# Two helices on a MutS-related domain: a design talk

The target was a small MutS-related domain-containing protein from an unclassified Candidatus Tokpelaia, possibly one domain of a longer chain.

Target sequence: MVRPFLKHANDLDSYRLNVFDQSLYRKIADGNFHIEARIDLHGLIQEEAHSVLLHFLDVASYSGLRYALVITGKGKGILRRVVPLWLRTYKFRCYINAFKVADRRHGGTGALYIKLRHLQN

Starting binder, 76 residues: EDVEDLLEKLKEKIEEILNSPRLKGNRSKKIRAALLGGIKWLKEAKKAGISDEIFRRVLKSFLELIERVLKRIKKQ

Structure prediction before any mutation:
């Protein structure tokens, strides 16, 4: 799927990552149910995880969901380190307003909270 | 519940989204394209030899996502 409005790949300021609101992520962690989508990537190879995460966020963003949880896995797995790097790339920035390592209750360093962008049209 | 049952449920829910009278215009096209891309990925991953355990977990993640999308569309 071709991403709409990526006419200017160098226009990274239009898709700048923002600071994740700390009070909001505490509410998510306390079970206030703002997490609307969840995907667990552990066990996937990097190519698979990268592609499926793009499709997952594409659906979630265009559908107007606001918050997602991405589980990368604990321990020495490579996804824990590379997924945050992927989220900073331009391919993901059009879907993502902000992200942060999850609280221990939701997986800690093995998971990420994501605040989704709303994609219009 | 096995892979085929999960795939059938996923297809049914996706069709329900796509047939919703509340889903109109360019938004419908974008959501349709996104859903079809996800399905294509699932089919390609299965052919590439992803384990049934991992594949089932990914399918359940998409099914949960699709059910949330349906609830949101019907709420509007």
């Amino acid at each position: 799927m071709v991403r709409p409005f990526l006419k200017h790949a160098n226009d990274l300021d239009s898709y700048r990552l923002n600071v994740f609101d700390q009070s909001l992520y505490r509410k998510i962690a306390d079970g206030n149910f703002h997490i609307e989508a969840r995907i667990d990537l552990h066990g996937l190879i990097q190519e698979e995880a990268h592609s499926v995460l793009l499709h997952f966020l594409d659906v979630a963003s265009y559908s107007g969901l606001r918050y997602a949880l991405v589980i990368t896995g604990k321990g020495k797995g490579i996804l824990r380190r590379v997924v945050p790097l992927w989220l900073r790339t331009y391919k993901f920035r059009c879907y993502i307003n902000a992200f942060k390592v999850a609280d221990r209750r939701h997986g800690g360093t093995g998971a990420l909270y994501i605040k989704l962008r709303h994609l219009q049209n | 519940e096995d892979v085929e049952d999960l795939l059938e449920k996923l297809k049914e829910k996706i069709e329900e989204i796509l047939n919703s009278p509340r889903l109109k215009g360019n938004r419908s096209k974008k959501i349709r394209a996104a859903l079809l891309g996800g399905i294509k990925w699932l089919k390609e991953a299965k052919k590439a030899g992803i384990s049934d355990e991992i594949f089932r977990r990914v399918l359940k993640s998409f099914l949960e996502l699709i059910e949330r999308v349906l609830k949101r569309i019907k709420k509007q």

Every structure and every verdict on binding in this talk came from computation, and no experiment stands behind any of them.

## Helix 2 by D58, helix 3 by S63 and D40

The first design carried one change, A34->W, in the middle of the binder's helix 2. In the parent sequence, A34 packed against D58 and V59 on a target helix. Given A34->W, the binder was predicted to bind the target worse. W34 still lay against D58 and now reached Y62, and its backbone formed a hydrogen bond to the target's H55. But the binder's W41 lost its hydrogen bond to S51 and its packing on H55. A likely reason is size: the large indole probably disturbed a neighbor that was already well placed. The parent sequence stayed as it was.

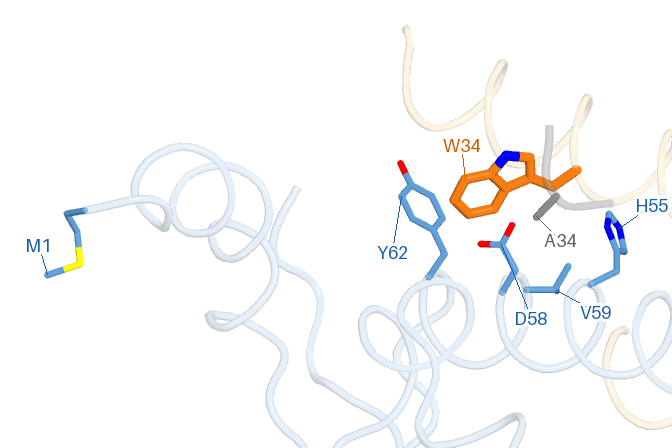
Close-up of A34->W, with the old side chain in gray, the new one in orange and target residues M1, H55, D58, V59 and Y62 in blue. Dashes in these pictures mark polar contacts in a single prediction; some don't hold up in repeat predictions, and the text doesn't count them.

The next design moved to the end of helix 3, with R72->K. R72 lay on the target's G64, its side chain hydrogen-bonded to the backbone of S63 and G64, and it sat close to R66, a residue of like charge. As a result of R72->K, predicted affinity increased. K72 kept the packing on G64 but not the hydrogen bonds. Those contacts don't explain the gain. Easing the crowding near R66 may have helped, though lysine is positively charged too. K72 was carried forward into the parent sequence.

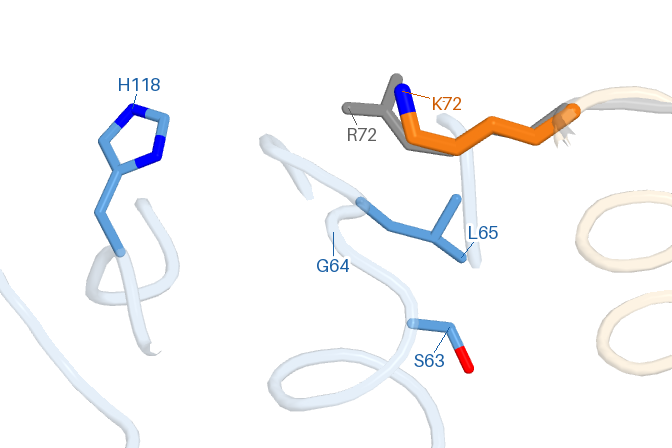
Close-up of R72->K, with target residues S63, G64, L65 and H118.

Then came R57->F, also on helix 3. R57 did several jobs at once: it formed a salt bridge with the target's D40, its side chain hydrogen-bonded to the backbone of D40 and H42, and it packed on both residues. The modeled complex suggested that R57->F loosened binding to the target by a wide margin. F57 touched only H42. Elsewhere, the binder's L35 let go of V59 and W41 lost its hydrogen bond to S51, while I50 picked up E48. The likely reason is that a phenylalanine has neither the charge nor the polar groups to answer D40. R57 stayed.

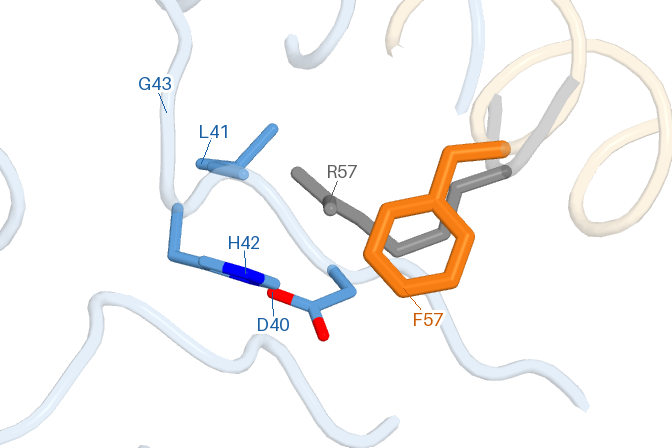
Close-up of R57->F, with target residues D40, L41, H42 and G43.

## The R3 and N121 end of helix 2

The next design changed K30->D on helix 2. In the parent sequence, K30 packed on the target's Y62 and did little else. With K30->D in place, the binder was predicted to bind the target better. D30 kept the contact with Y62, and its backbone gained a hydrogen bond to the target's R3. I50 also reached E48, while W41 gave up its hydrogen bond to S51. Charge offers a plausible reason: an aspartate near R3 should be more welcome than a lysine, which carries the same sign as R3. D30 joined K72 in the parent sequence.

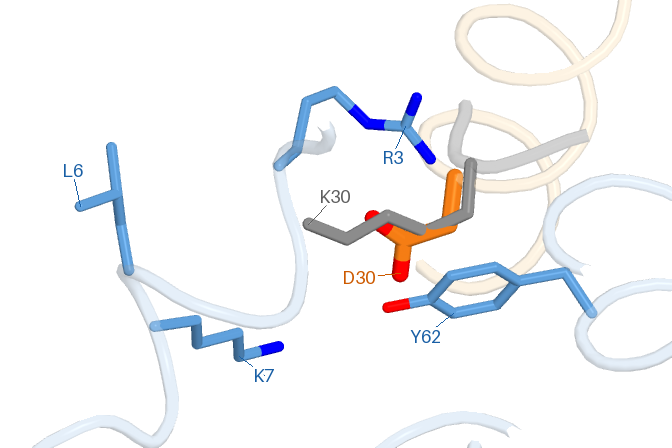
Close-up of K30->D, with target residues R3, L6, K7 and Y62.

One turn earlier on the same helix, the following design made the change N26->R. N26 had no steady contact with the target in the parent sequence. As a result of N26->R, predicted affinity held. R26 found no steady partner either, so a side chain that mostly faced away from the target was probably swapped for another that did the same. The parent sequence was unchanged.

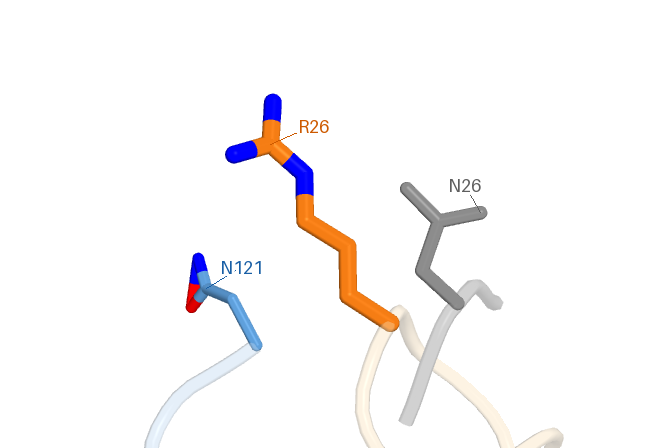
Close-up of N26->R, with target residue N121.

## Helix 3 along the I39 strand and E36

Two changes arrived together next: G38->A + S61->Q. G38, on helix 2, only grazed the target's H55. S61, on helix 3, packed on I39 in a target strand. The modeled complex suggested that the pair tightened binding to the target. A38 made light contact with H55 and V59. Q61 packed on I39 and D40, and its side chain hydrogen-bonded to the backbone of D40. The binder's V58 took up V52, and F62 traded V52 for I39, while W41 lost E48. The longer, polar glutamine could plausibly reach what serine could not, but the two changes were never separated here, so neither gets sole credit. Both were carried forward.

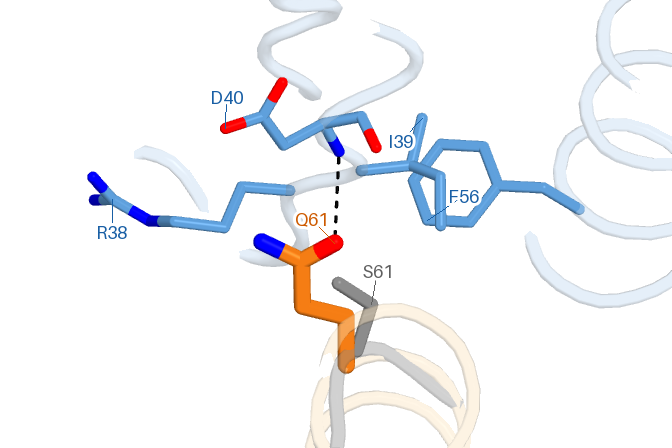
Close-up of S61->Q, with target residues R38, I39, D40 and F56.

The next design made the change R68->Q, two turns further along helix 3. R68 packed on the target's E36 and L65, both in loops. Given R68->Q, the binder was predicted to bind the target no differently. Q68 packed on the same two residues. Meanwhile the binder's K72 formed a salt bridge with E36 and packed on L65, which may have made up for the positive charge removed at 68. The parent sequence kept R68.

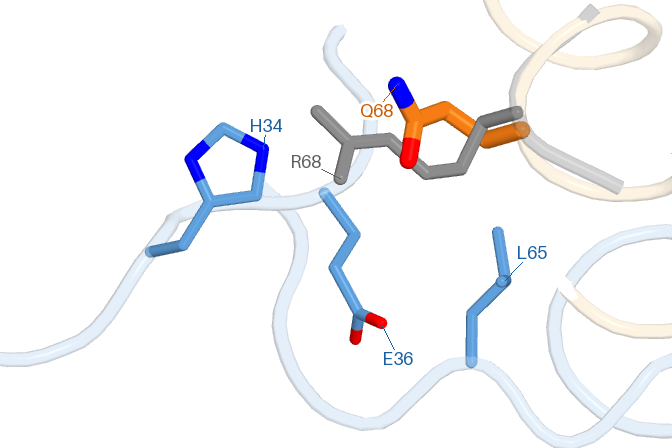
Close-up of R68->Q, with target residues H34, E36 and L65.

Position 61 came up again, this time as Q61->R. Remember what Q61 was doing: packing on I39 and D40, with its side chain hydrogen-bonded to the backbone of D40. As a result of Q61->R, predicted affinity dropped sharply. The model could no longer settle on how the binder sat, so there are no new contacts to read. The inference has to be modest: serine and glutamine, both uncharged and smaller, were accommodated beside I39, while a bulky positive charge apparently was not. Q61 stayed.

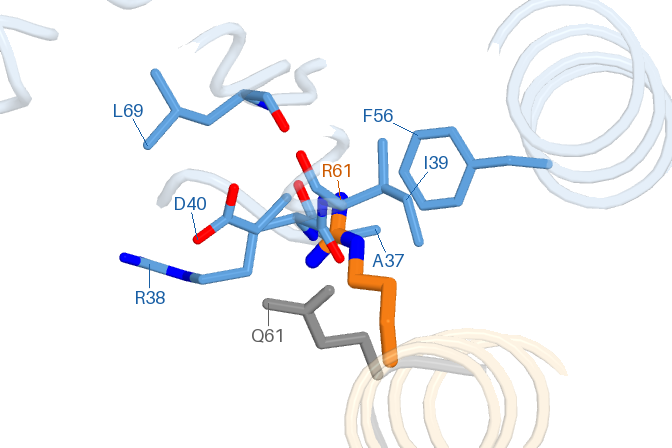
Close-up of Q61->R, with the variant laid onto the earlier design's pose and target residues A37, R38, I39, D40, F56 and L69.

The following design combined A38->L + R68->Y. A38 lightly touched H55 and V59, and R68 packed on E36 and L65. The modeled complex suggested that the pair did not change binding to the target. On paper the new contacts looked richer. L38 packed firmly on H55 and V59, Y68 added a hydrogen bond to E36 while keeping the old packing, and F62 regained V52. But I50 lost L44, I54 lost G43, and R57 lost its packing on D40. Gains at one end were probably paid for at the other. Neither change was kept.

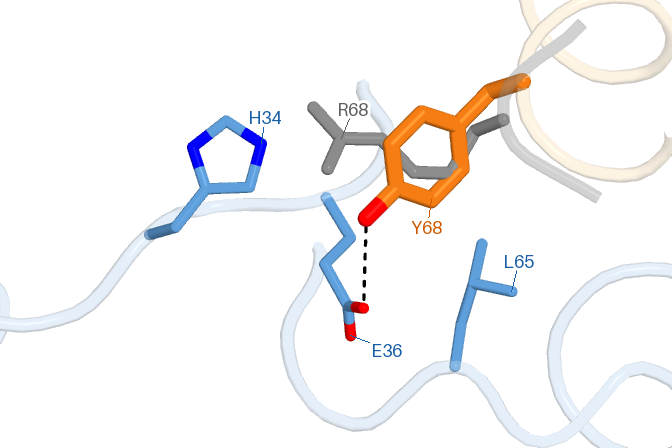
Close-up of R68->Y, with target residues H34, E36 and L65.

## Paired changes across the helices

Next came L10->I + D30->L. L10 sat on helix 1 with no steady target contact. D30 now held the target's R3 with both a backbone hydrogen bond and a salt bridge, and packed on Y62. Given these two changes, the binder was predicted to bind the target far worse. The whole pose shifted, and neither I10 nor L30 had a steady target contact. Leucine cannot pair with the charge on R3, which may be part of the story, but the design doesn't isolate it from L10->I. The parent sequence stayed put.

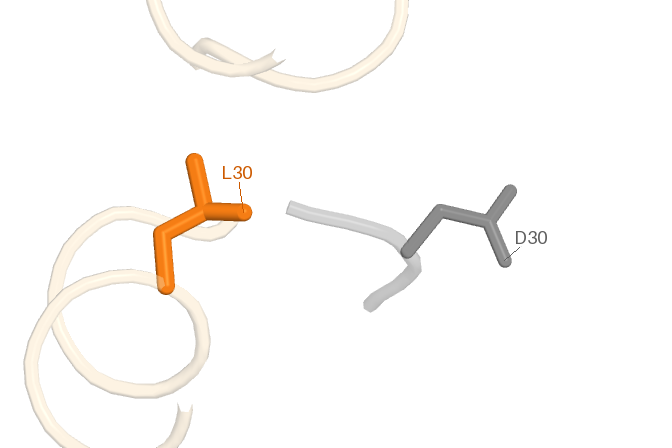
Close-up of D30->L, with the old binder laid onto the new pose and no target residue close enough to be drawn.

The next pair was A38->W + R57->Y. A38 still made its light contacts with H55 and V59. R57 still had its salt bridge with D40, its side-chain hydrogen bonds to the backbone of D40 and H42, and its packing on both. As a result of the pair, predicted affinity decreased. W38 packed on H55. Y57 hydrogen-bonded to D40 and H42 and packed on D40 and L44. D30 and W41 gained hydrogen bonds to N121 and S51, and V58 reached L44, but I50 lost L44, I54 lost G43 and F62 lost H55. Tyrosine is polar but normally uncharged, so the missing salt bridge may have mattered, with W38 an equally open suspect. Both changes were dropped.

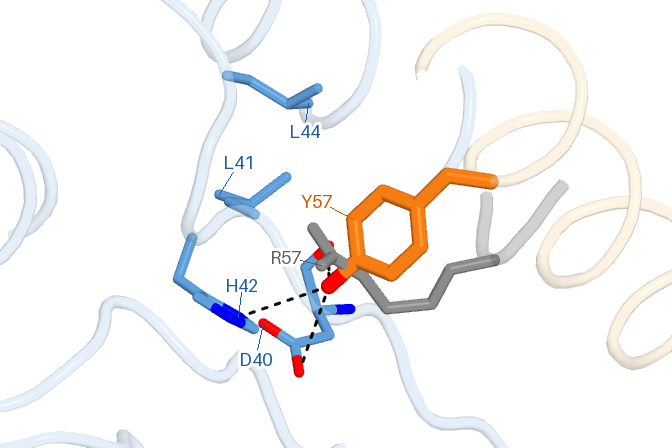
Close-up of R57->Y, with target residues D40, L41, H42 and L44.

Then came F62->V + R68->Y. F62, on helix 3, packed on I39, H55 and F56 of the target, while R68 covered E36 and L65. The modeled complex suggested that the pair loosened binding to the target. V62 only brushed I39. Y68 again hydrogen-bonded to E36 and kept its packing. W41 gained S51 and the binder's L65 gained A37, while L35 lost V59 and K72 lost G64. The smaller valine probably left part of the surface uncovered, though this pair alone can't prove it. F62 and R68 remained.

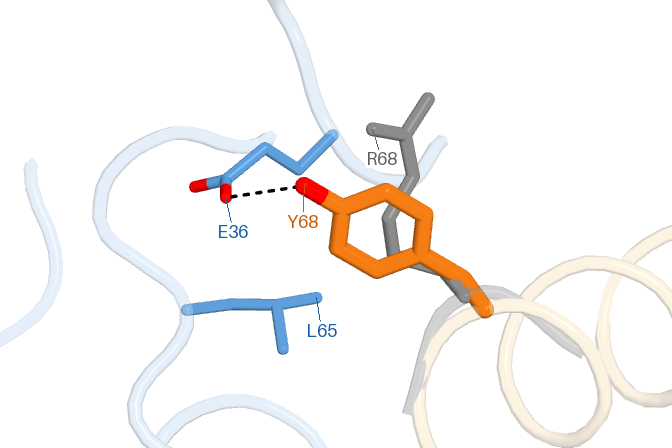
Close-up of R68->Y, with target residues E36 and L65.

The next design carried V58->A + V69->H, both on helix 3. V58 packed on the target's V52 and V69 on S63. Given the pair, the binder was predicted to bind the target far worse. A58 barely reached V52, while H69 still packed on S63. F62 gained V52, but I31 lost S63, I50 lost L44 and I54 lost G43. Trimming V58 removed greasy surface, a plausible contributor, but the share owed to each change is unknown. The parent sequence kept both valines.

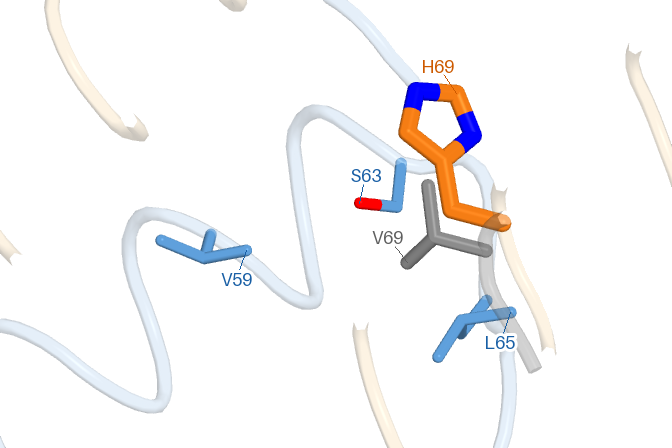
Close-up of V69->H, with target residues V59, S63 and L65.

## The S63–G64 edge and the G43–L44 loop

The next design revisited the end of helix 3 with K72->R. K72 packed on the target's S63 and G64. As a result of K72->R, predicted affinity held. R72's side chain recovered its hydrogen bonds to the backbone of S63 and G64, and it packed on G64 and L65. So the extra hydrogen bonds brought no predicted benefit, and the earlier preference for lysine did not reappear in this newer background. The contacts don't say why. K72 stayed.

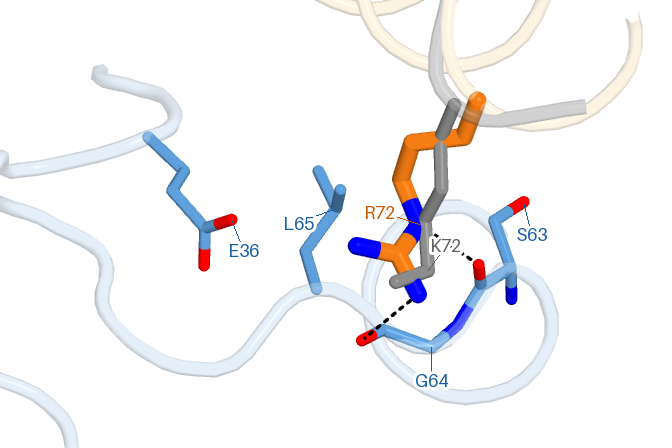
Close-up of K72->R, with target residues E36, S63, G64 and L65.

Two changes followed on the same helix: E64->W + V69->H. E64 only grazed the target's R38, and V69 packed on S63. The modeled complex suggested that the pair loosened binding to the target. W64 merely brushed E36. H69 packed on S63 and added a hydrogen bond to it. The binder's L65 reached the target's own L65, but I31 lost S63 and V58 lost V52. A large aromatic at 64 found little to cover, which may be one reason, yet the two changes can't be told apart. Neither was kept.

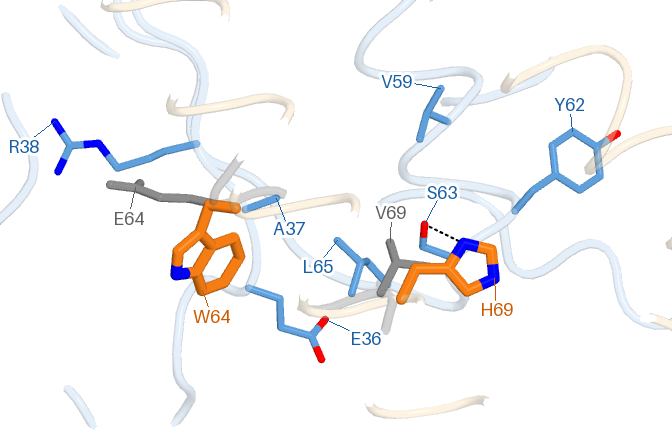
Close-up of V69->H + E64->W, with target residues E36, A37, R38, V59, Y62, S63 and L65.

At the start of helix 3, the next design made the change I54->N. I54 packed on G43 and L44 in a target loop. Given I54->N, the binder was predicted to bind the target no differently. N54 still packed on L44, and its side chain hydrogen-bonded to the backbone of G43. That polar contact probably offset the greasy one it replaced. I54 stayed in the parent sequence.

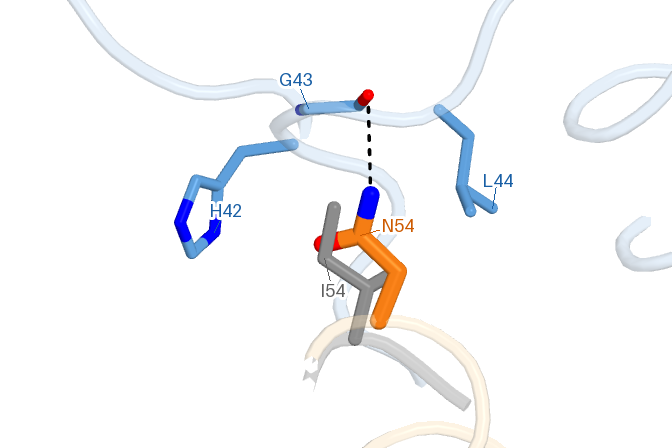
Close-up of I54->N, with target residues H42, G43 and L44.

## Around F56

Position 62 returned, now alone, as F62->L. F62 packed on I39, H55 and F56. As a result of F62->L, predicted affinity fell sharply. L62 had no steady target contact at all. R27 gained a hydrogen bond to the backbone of Y62, A38 packed on H55 and A45 on E48, but W41 lost H55, I50 lost E48 and V58 lost V52. Leucine is greasy too, so the likely difference is the size and flat aromatic face of phenylalanine. F62 stayed.

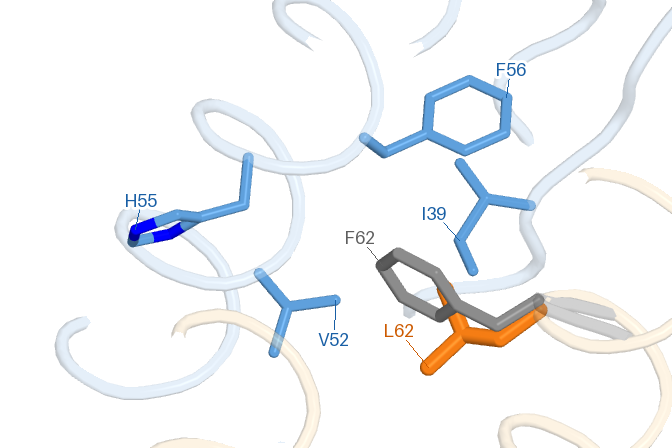
Close-up of F62->L, with target residues I39, V52, H55 and F56.

The next design changed L65->R. The binder's L65 packed on F56, V59 and A60 of the target. The modeled complex suggested that L65->R greatly loosened binding to the target, and no trustworthy placement of the binder came out of it. A charged side chain was probably a poor match for so greasy a patch. L65 stayed.

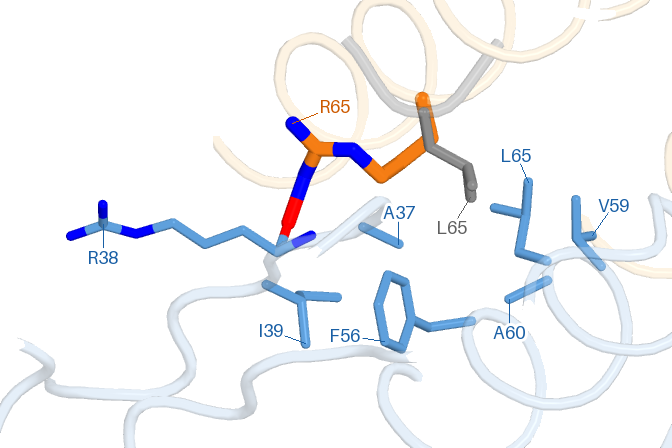
Close-up of L65->R, with target residues A37, R38, I39, F56, V59, A60 and L65.

That was the last design. The overall best was the parent sequence with four accumulated changes, K30->D + G38->A + S61->Q + R72->K, and it was predicted to bind far better than the starting binder.

Final binder: EDVEDLLEKLKEKIEEILNSPRLKGNRSKDIRAALLGAIKWLKEAKKAGISDEIFRRVLKQFLELIERVLKKIKKQ

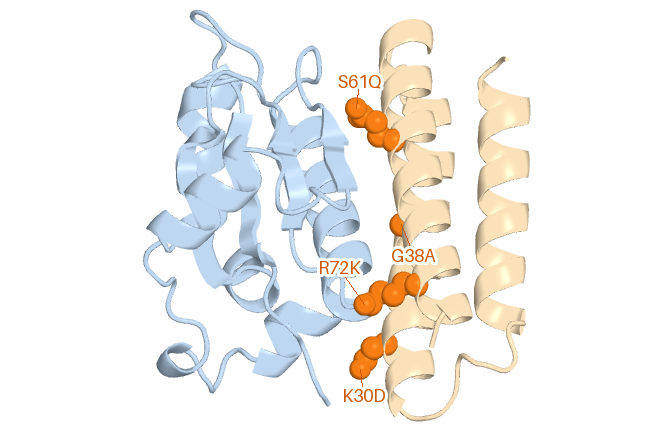
The whole final complex, with the target in pale blue, the binder in pale orange and the side chains that differ from the start as orange spheres.

## What this target wants from a binder

The predictions favored a greasy center with specific polar contacts around it. At the center, position 62 called for phenylalanine: leucine alone was far worse, and valine sat in a losing pair. Position 65 called for leucine against F56, V59 and A60, and arginine there was ruinous in the model.

Around that center, position 57 favored arginine facing D40. Phenylalanine alone was far worse, and tyrosine lost ground alongside A38->W. Position 30 favored aspartate near R3 over lysine, while leucine appeared only in a failed pair. Position 61 favored glutamine, with the caveat that its gain over serine came together with G38->A. Arginine at 61 was clearly disfavored.

Small side chains suited the tight spots. Alanine beat tryptophan at 34. At 38, alanine arrived in a winning pair, leucine was neutral in one pair, and tryptophan was in a losing one. Valines at 58 and 69 look worth keeping, but their replacements were only ever tested in pairs, as was tryptophan at 64.

Other positions were forgiving: 26, 54 and 68 accepted the single changes tried, and 72 took lysine or arginine equally well in the later background. The predictions therefore favor spending effort on 30, 57, 61, 62 and 65, and avoiding bulk at 34 and added positive charge at 61 or 65.